Minibinder variants against HsaB

The target is HsaB, the reductase subunit of a flavin-dependent monooxygenase from Mycolicibacterium.

Target sequence: MTSGQQGAESVPRRFSSAEIKSAFGHFSTGVTIITGQSDGMPQGFTCQSFVALSMDPTYIGFCPGRSSTSWPRIRPSGAVCINILASDQEPLCRTFADRRQDRFAHVLWRPGRNGAPAFDGVLARIEANVVNEIEAGDHTIVVAEPTEFWVSPARSPLLYYRGAFGCPHDATGVGA

Starting binder: MDDGAVIQIPPMDIKGRFVTVFIFVNKEGELLIIILIFKKGRNQEVKEFKSLEEAEEFIEKLK

The two are predicted to dock like this:
Amino acid sequence: MTSGQQGAESVPRRFSSAEIKSAFGHFSTGVTIITGQSDGMPQGFTCQSFVALSMDPTYIGFCPGRSSTSWPRIRPSGAVCINILASDQEPLCRTFADRRQDRFAHVLWRPGRNGAPAFDGVLARIEANVVNEIEAGDHTIVVAEPTEFWVSPARSPLLYYRGAFGCPHDATGVGA
Amino acid sequence: MDDGAVIQIPPMDIKGRFVTVFIFVNKEGELLIIILIFKKGRNQEVKEFKSLEEAEEFIEKLK
């Protein structure tokens, strides 16, 4: 008969998938294509989870989903390129997010020093060696140590915001 | 994709440690928070939490 107990425990809040995706969409990101090699064949996938992790030592990270078919093929090589997309490269982003064949026919590329495909026309490229991969539910966190950097200061980034692509506010947009 | 969502928080420098917070939300809405801590060479610590409140308390204790 102690009905005064009802406030002692509250149910943890749960969010629908739609609520979560909406909230996450309000944090804008850049867009990358992570590339690598599998038996000499180029592999790649679109990724928006690129992050700087440490400056000393220099580490970067990204979070492949467990549903990715490309990441398992790249993983054994231990070598990647992070191709950071420029604002005029939304079609390229969509190509590498799609499971279609012939993804690499739509971009000019060459193997970098570590063998991973390096794309032309991008905002920046980072070649890196994988040093760890950490279990994180339906993703992993890949930790990699950069070995080469290239940056194009004349280009603007491709941004992803609220499920849409954009670029920084600028009267000239992205330089051609 | 069928995978859940990821948010990463820009690294924090806390007493010479580089601290990065990843928030994973699966399709059921359940949270998994992974905190990576890098210090001195290649030392890496990984902490896992199921609530934002616990992760925040851990970060505050690092300060």
């Amino acid at each position: 008969m102690t009905s005064g107990q009802q406030g002692a425990e509250s149910v943890p809040r749960r969010f629908s998938s739609a609520e979560i995706k909406s909230a996450f969409g309000h944090f804008s990101t850049g867009v990358t294509i992570i590339t690598g090699q599998s038996d000499g064949m180029p592999q790649g996938f679109t990724c928006q989870s690129f992050v700087a992790l440490s400056m000393d030592p220099t580490y970067i990270g990204f979070c492949p989903g467990r549903s990715s078919t490309s990441w398992p093929r790249i993983r054994p090589s231990g070598a990647v390129c992070i191709n950071i997309l420029a604002s005029d490269q939304e079609p390229l982003c969509r190509t590498f997010a799609d499971r279609r064949q012939d993804r690499f026919a739509h971009v000019l590329w060459r193997p970098g020093r570590n063998g991973a495909p390096a794309f032309d026309g991008v905002l920046a490229r980072i070649e890196a060696n994988v040093v760890n991969e950490i279990e994180a539910g339906d993703h992993t966190i890949v930790v990699a140590e950069p070995t080469e950097f290239w940056v194009s200061p004349a280009r603007s980034p491709l941004l992803y915001y609220r499920g849409a692509f954009g670029c920084p506010h600028d009267a000239t947009g992205v330089g051609a | 994709m069928d995978d859940g969502a990821v948010i990463q928080i820009p690294p924090m420098d806390i007493k010479g440690r580089f601290v990065t917070v990843f928030i994973f939300v699966n399709k059921e809405g359940e949270l998994l928070i992974i905190i990576l801590i890098f210090k001195k060479g290649r030392n890496q610590e990984v902490k896992e939490f199921k609530s934002l409140e616990e992760a925040e308390e851990f970060i505050e204790k690092l300060k």

All structures and binding effects here are computed, not measured, and may be mistaken.

The first variant puts proline in place of Gly4 and asparagine in place of Ala5 in the binder. Gly4's backbone hydrogen-bonds to target Asp138, and Ala5 touches target Phe24. In terms of predicted binding, the pair is an improvement over the start, and this becomes the working design. Pro4 meets target Phe24 and Gly25, while Asn5 touches target Lys21 and hydrogen-bonds to His139. A stiffer loop or the new bond could be responsible.

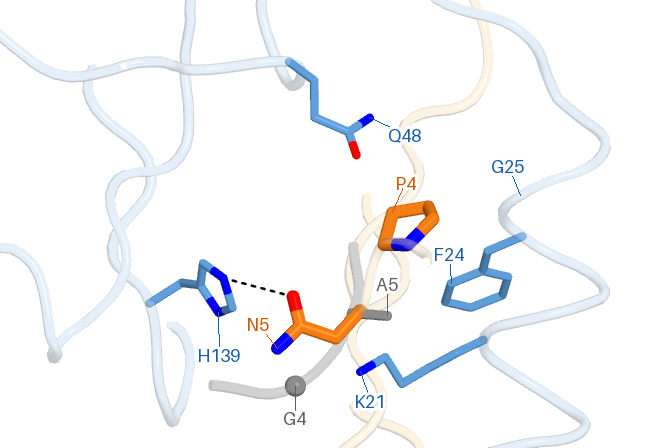
Pro4 and Asn5 near target Lys21, Phe24 and His139, with old side chains gray, new ones orange and target residues blue. These views use one predicted model apiece and draw its polar contacts as dashes; the discussion ignores those that don't recur across predictions.

Next come histidine in place of Phe38, which lies against target Leu53, Ser54, Tyr59 and Val143, and isoleucine in place of Gln44, which grazes target Asn132, Ile134 and Val143. As I read the prediction, this is a large loss for binding. His38 keeps only Leu53 and Ser54, and Ile44 takes over Tyr59 and Val143. A more polar ring probably suits this greasy patch poorly.

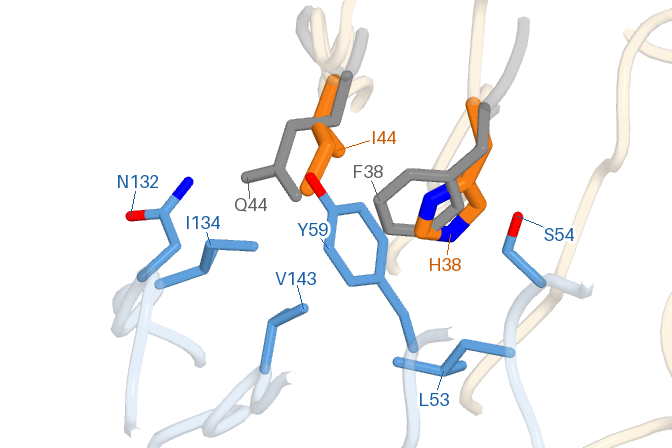
His38 and Ile44 with target Leu53, Tyr59 and Val143.

Lysine goes in place of Gln8, which touches target Ser49 and Val51, and valine in place of Leu36, which touches target Leu53 and Ile134. This binder is predicted to engage far less tightly than the working design. Lys8 adds a hydrogen bond to the backbone of target Phe50, but Val36 hardly reaches the target, so lost nonpolar contact may outweigh that bond.

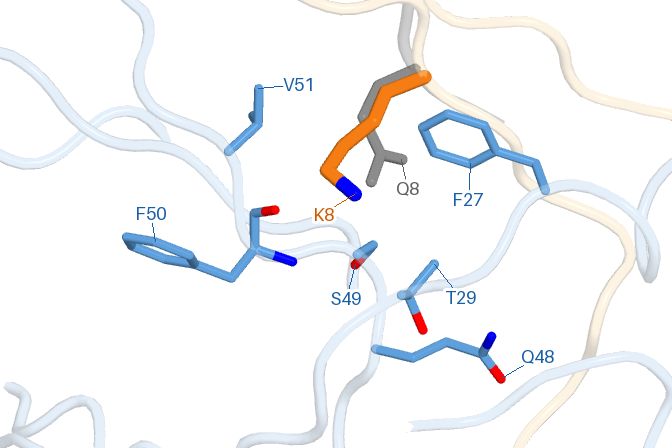
Lys8 with target Ser49, Phe50 and Val51.

The next variant has leucine in place of Pro4, which rests on target Phe24 and Gly25, and glutamine in place of the binder's own Phe24, which contacts target Cys63, Ala136, His139 and Ile141. Expected affinity: sharply reduced. No reliable bound arrangement emerges, plausibly because an amide cannot fill the ring's largely nonpolar site.

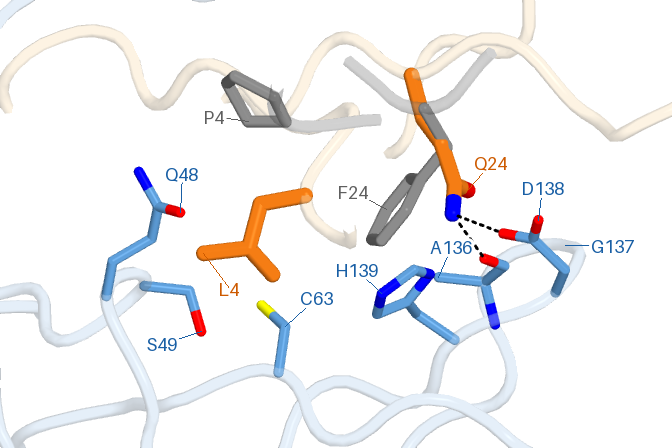
The Gln24 and Leu4 swaps, with target Cys63, Ala136 and His139.

Phenylalanine in place of Val6, which skims target Phe24, Ser49, Cys63 and His139, comes with methionine in place of binder Phe24, the ring against target Ala136 and Ile141. This pair versus the working design: much weaker, by prediction. The binder's placement becomes uncertain. Hydrophobicity alone may not suffice at position 24, or Phe6 may crowd the site.

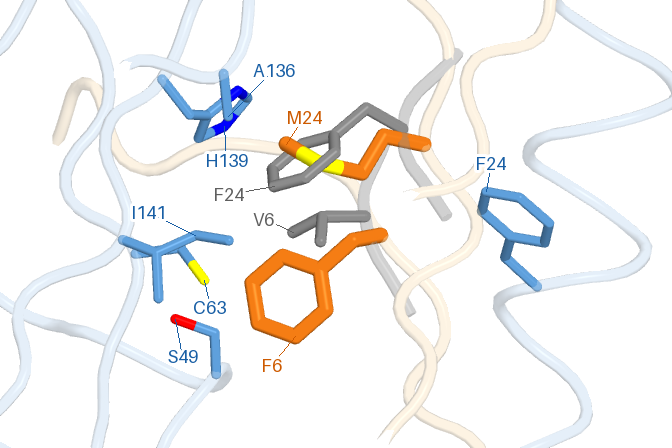
Phe6 and Met24 with target Phe24, Cys63 and His139.

Glutamate goes in place of Asp3, which touches target Lys21, and phenylalanine in place of Pro4, beside target Phe24 and Gly25. For modelled binding, this is a long step backward. Glu3 now meets target Thr46 and Cys47, and Phe4 meets target Thr46, Gln48 and Tyr160. Binder Asn5 loses both its partners, suggesting that the loop is pulled out of position.

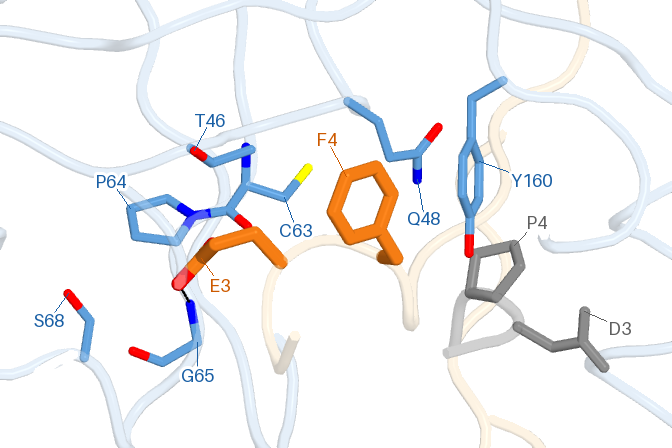
Phe4 and Glu3 with target Thr46, Gln48 and Tyr160.

Histidine in place of Leu32, which contacts target Ala136, is paired with lysine in place of Gly41, which brushes target Asp56. The way I see it, the prediction is a heavy loss for binding. The complex cannot be modelled with confidence. Added polarity at position 32 or lost glycine flexibility could explain it.

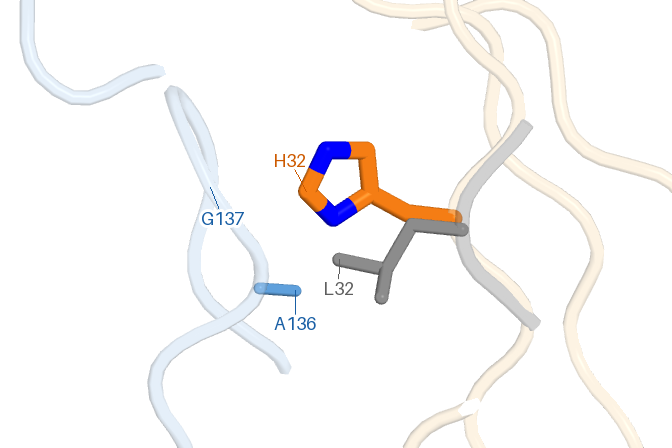
His32 with target Ala136 and Gly137.

Next are alanine in place of Gln8, which touches target Ser49 and Val51, and tyrosine in place of Pro11, which only grazes target Val51, Ala52 and Leu53. The binder bearing both is predicted to engage more tightly and becomes the working design. Ala8 keeps Val51, and Tyr11 lies across target Ala52, Leu53 and Met55. Fuller coverage of this nonpolar stretch may help, though either swap could be responsible.

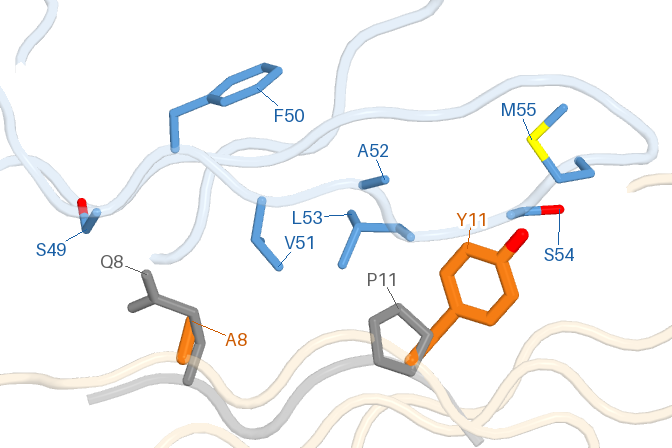
Ala8 and Tyr11 with target Val51, Ala52, Leu53 and Met55.

Leucine goes in place of Pro10, lightly touching target Phe27 and Val51, and isoleucine in place of Phe38, which spans target Leu53, Ser54, Tyr59 and Val143. Computed affinity: greatly reduced. No dependable binding mode is found. Position 38 may need a flat nonpolar ring, or the loop may rely on Pro10's rigidity.

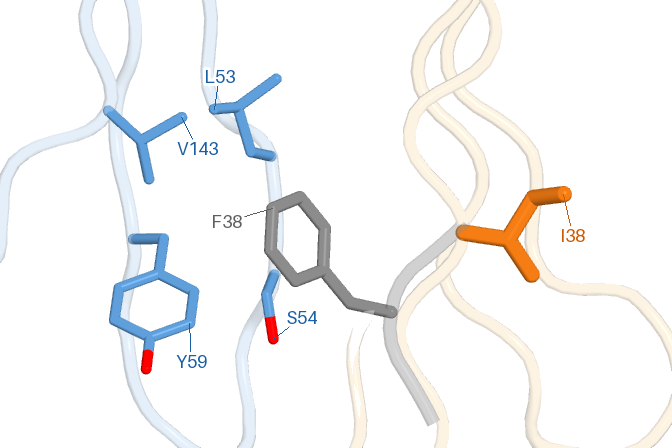
Ile38 with target Leu53, Tyr59 and Val143.

Two starting residues return: glycine in place of Pro4, which touches target Phe24 and Gly25, and proline in place of Tyr11, which covers target Ala52, Leu53 and Met55. These swaps versus the working design: about equivalent in predicted binding, and not kept. Gly4 just brushes target Gln48 and Pro11 retains Ala52, while binder Asp3 gains a hydrogen bond to Gln48's backbone. That may compensate, or Pro4 and Tyr11 may matter less than their contacts suggest.

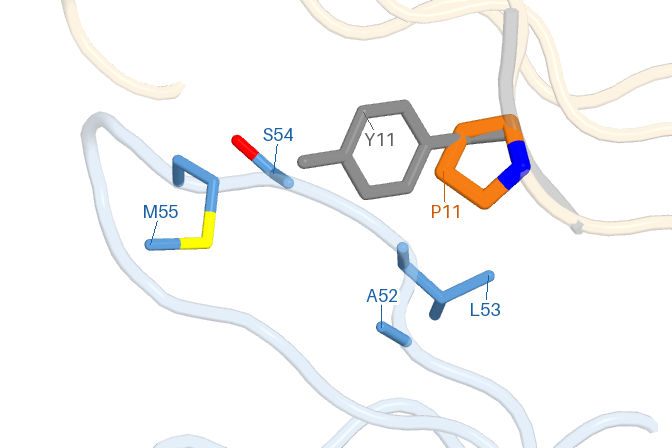
Pro11 with target Ala52, Leu53 and Met55.

Tyrosine in place of Asn5, the partner of target Lys21 and His139, comes with aspartate in place of Leu36, which sits against target Leu53 and Ile134. In terms of predicted binding, this is a major step backward. The binder has no trustworthy placement. Burying a carboxylate among aliphatic side chains is probably costly, as losing Asn5's hydrogen bond may be.

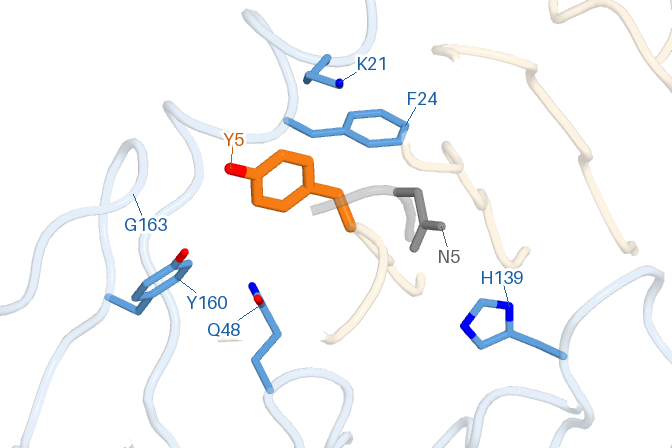
Tyr5 with target Lys21, Phe24 and His139.

Glycine goes in place of Pro10, at the edge of target Phe27 and Val51, and lysine in place of binder Phe24, which meets target Cys63, Ala136, His139 and Ile141. I read this as a severe loss for computed binding. How the chains meet is left unresolved. A charge likely fits the ring's site badly, and glycine may loosen the loop.

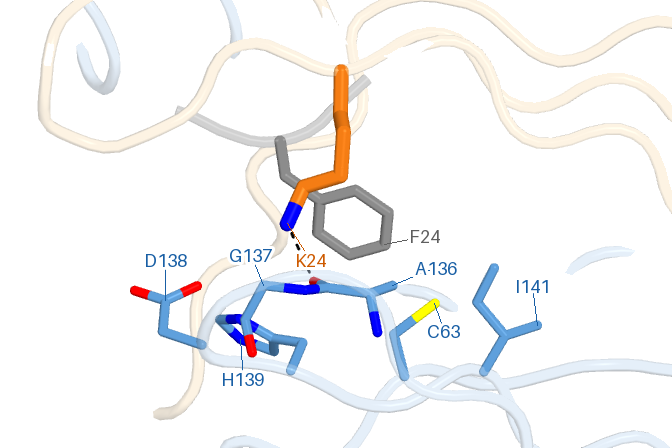
Lys24 with target Cys63, Ala136, His139 and Ile141.

The next variant has glutamine in place of Arg42 and proline in place of Asn43. Arg42 hydrogen-bonds to target Tyr59 and forms a salt bridge with Glu145, while binder Asn43 has no lasting contact. This binder is expected to engage more tightly, and it becomes the working design. Neither new residue holds the target steadily, but binder Lys40 gains a salt bridge to target Asp56. The benefit may be indirect, through the loop's shape.

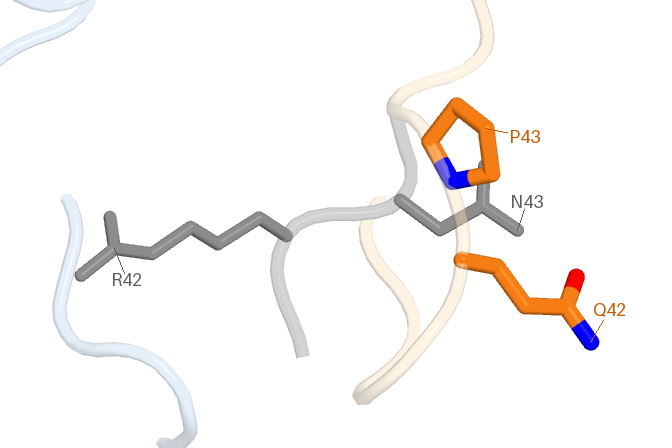
The Gln42 and Pro43 swaps, with no target residue near enough to draw.

Leucine goes in place of both Ile7, which touches target Phe24 and Phe27, and Phe22, which touches target Val51, Leu53, Cys63 and Ile141. Predicted affinity: essentially unchanged, so the working design stays. Leu7 keeps both aromatic partners, while Leu22 makes only glancing contact. Binder Val6 settles against target Cys63 and His139, perhaps making up the difference.

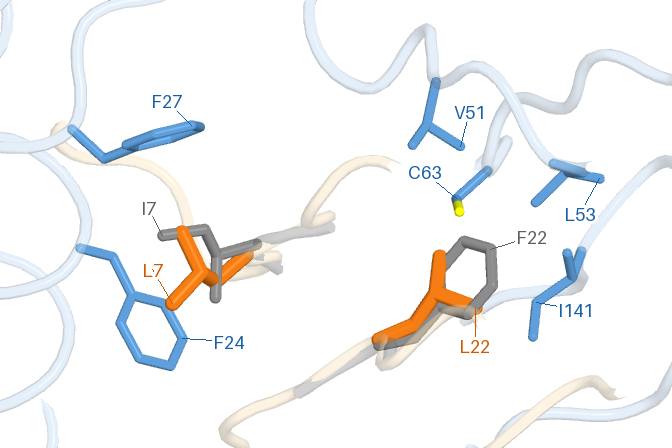
Leu22 and Leu7 with target Phe24, Phe27, Val51 and Ile141.

Glutamate in place of Phe22 and aspartate in place of Phe38 replace two rings that share target Leu53 and reach Ile141 and Val143, respectively. This pair versus the working design: far weaker, as modelled. No convincing complex forms, probably because two acids face a mostly hydrophobic surface.

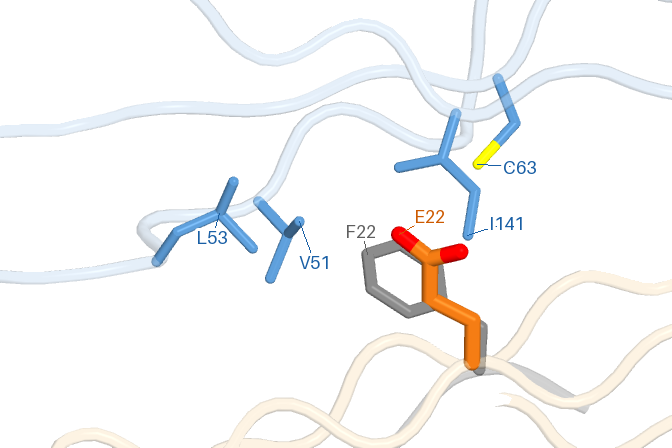
Glu22 with target Val51, Leu53, Cys63 and Ile141.

Threonine goes in place of Ile7, against target Phe24 and Phe27, and methionine in place of Leu31, against target Ile20. For predicted binding, this is a step backward. Thr7 keeps only target Phe24, and Met31 makes no persistent contact. Thinner hydrophobic coverage is the likely cause.

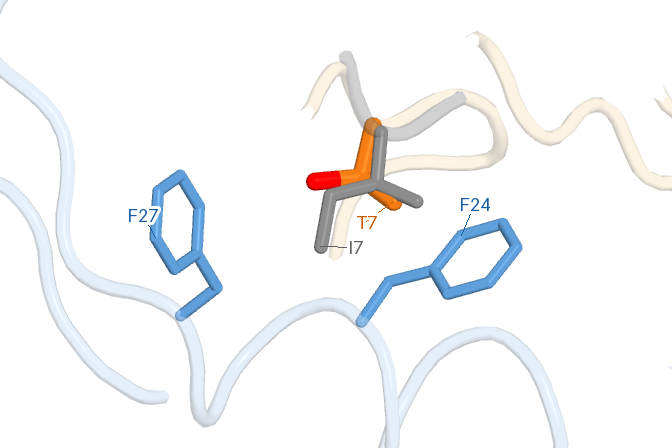
Thr7 with target Phe24 and Phe27.

Aspartate in place of Gly16, which has no steady partner, accompanies arginine in place of Phe18, which covers target Ser54, Met55 and Asp56. As I see it, the predicted effect is a loss for binding. Asp16 stays unengaged, Arg18 touches target Leu53 instead, and binder Tyr11 loses Leu53 and Met55. Phe18 may help organize the neighboring rings.

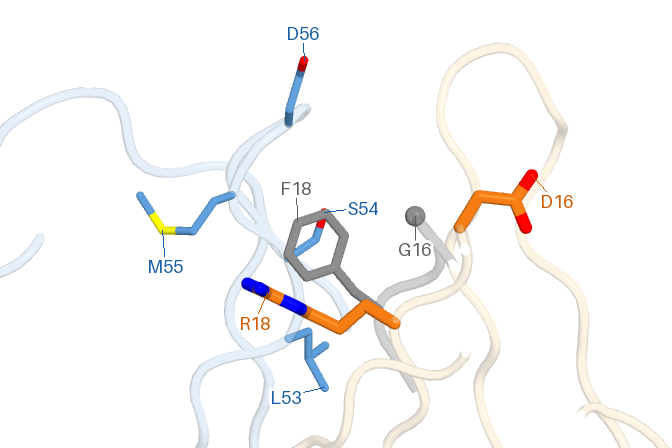
The Arg18 and Asp16 swaps, with target Leu53, Met55 and Asp56.

Tryptophan goes in place of binder Phe24, which contacts target Cys63, Ala136, His139 and Ile141, and isoleucine in place of Gln44, now hydrogen-bonded to target Asn132. This binder is predicted to engage less tightly than the working design. Trp24 meets target Asp138 and His139, and Ile44 trades the hydrogen bond for contact with target Tyr59. The larger ring may not fit where phenylalanine does.

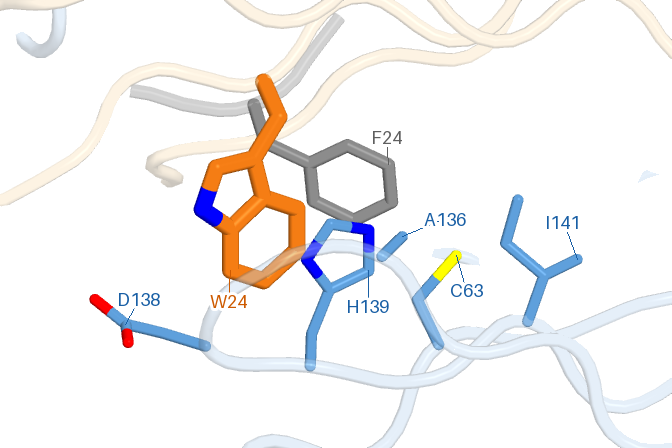
Trp24 with target Cys63, Asp138, His139 and Ile141.

The best design carries Pro4, Asn5, Ala8, Tyr11, Gln42 and Pro43. Its interface is modelled confidently, and its predicted binding is far better than the start's.

Final binder: MDDPNVIAIPYMDIKGRFVTVFIFVNKEGELLIIILIFKKGQPQEVKEFKSLEEAEEFIEKLK

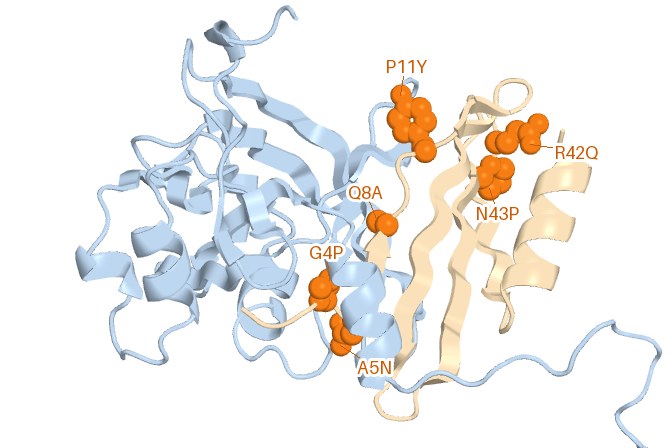
The final complex, with the target pale blue, the binder pale orange and side chains that differ from the start as orange spheres.

The predictions favor a binder with hydrophobic strands: Phe24 against target Cys63, Ala136, His139 and Ile141, Leu36 against target Leu53 and Ile134, and Phe38 against target Leu53, Tyr59 and Val143. Every variant altering these three fares worse. Binder Phe18, Leu31 and Leu32 also appear worth keeping, while positions 7 and 22 tolerate leucine.

Around this core, the predictions favor a few polar links, with binder Asn5, Lys40 and Gln44 meeting target His139, Asp56 and Asn132, respectively. Binder Pro4 and Tyr11 seem replaceable, and the Arg42 salt bridge dispensable. The changes to avoid are charged or polar side chains on the hydrophobic face, a shorter side chain at position 36, and a different shape at 24 or 38. Because the swaps all come in pairs, each single-position preference remains an inference.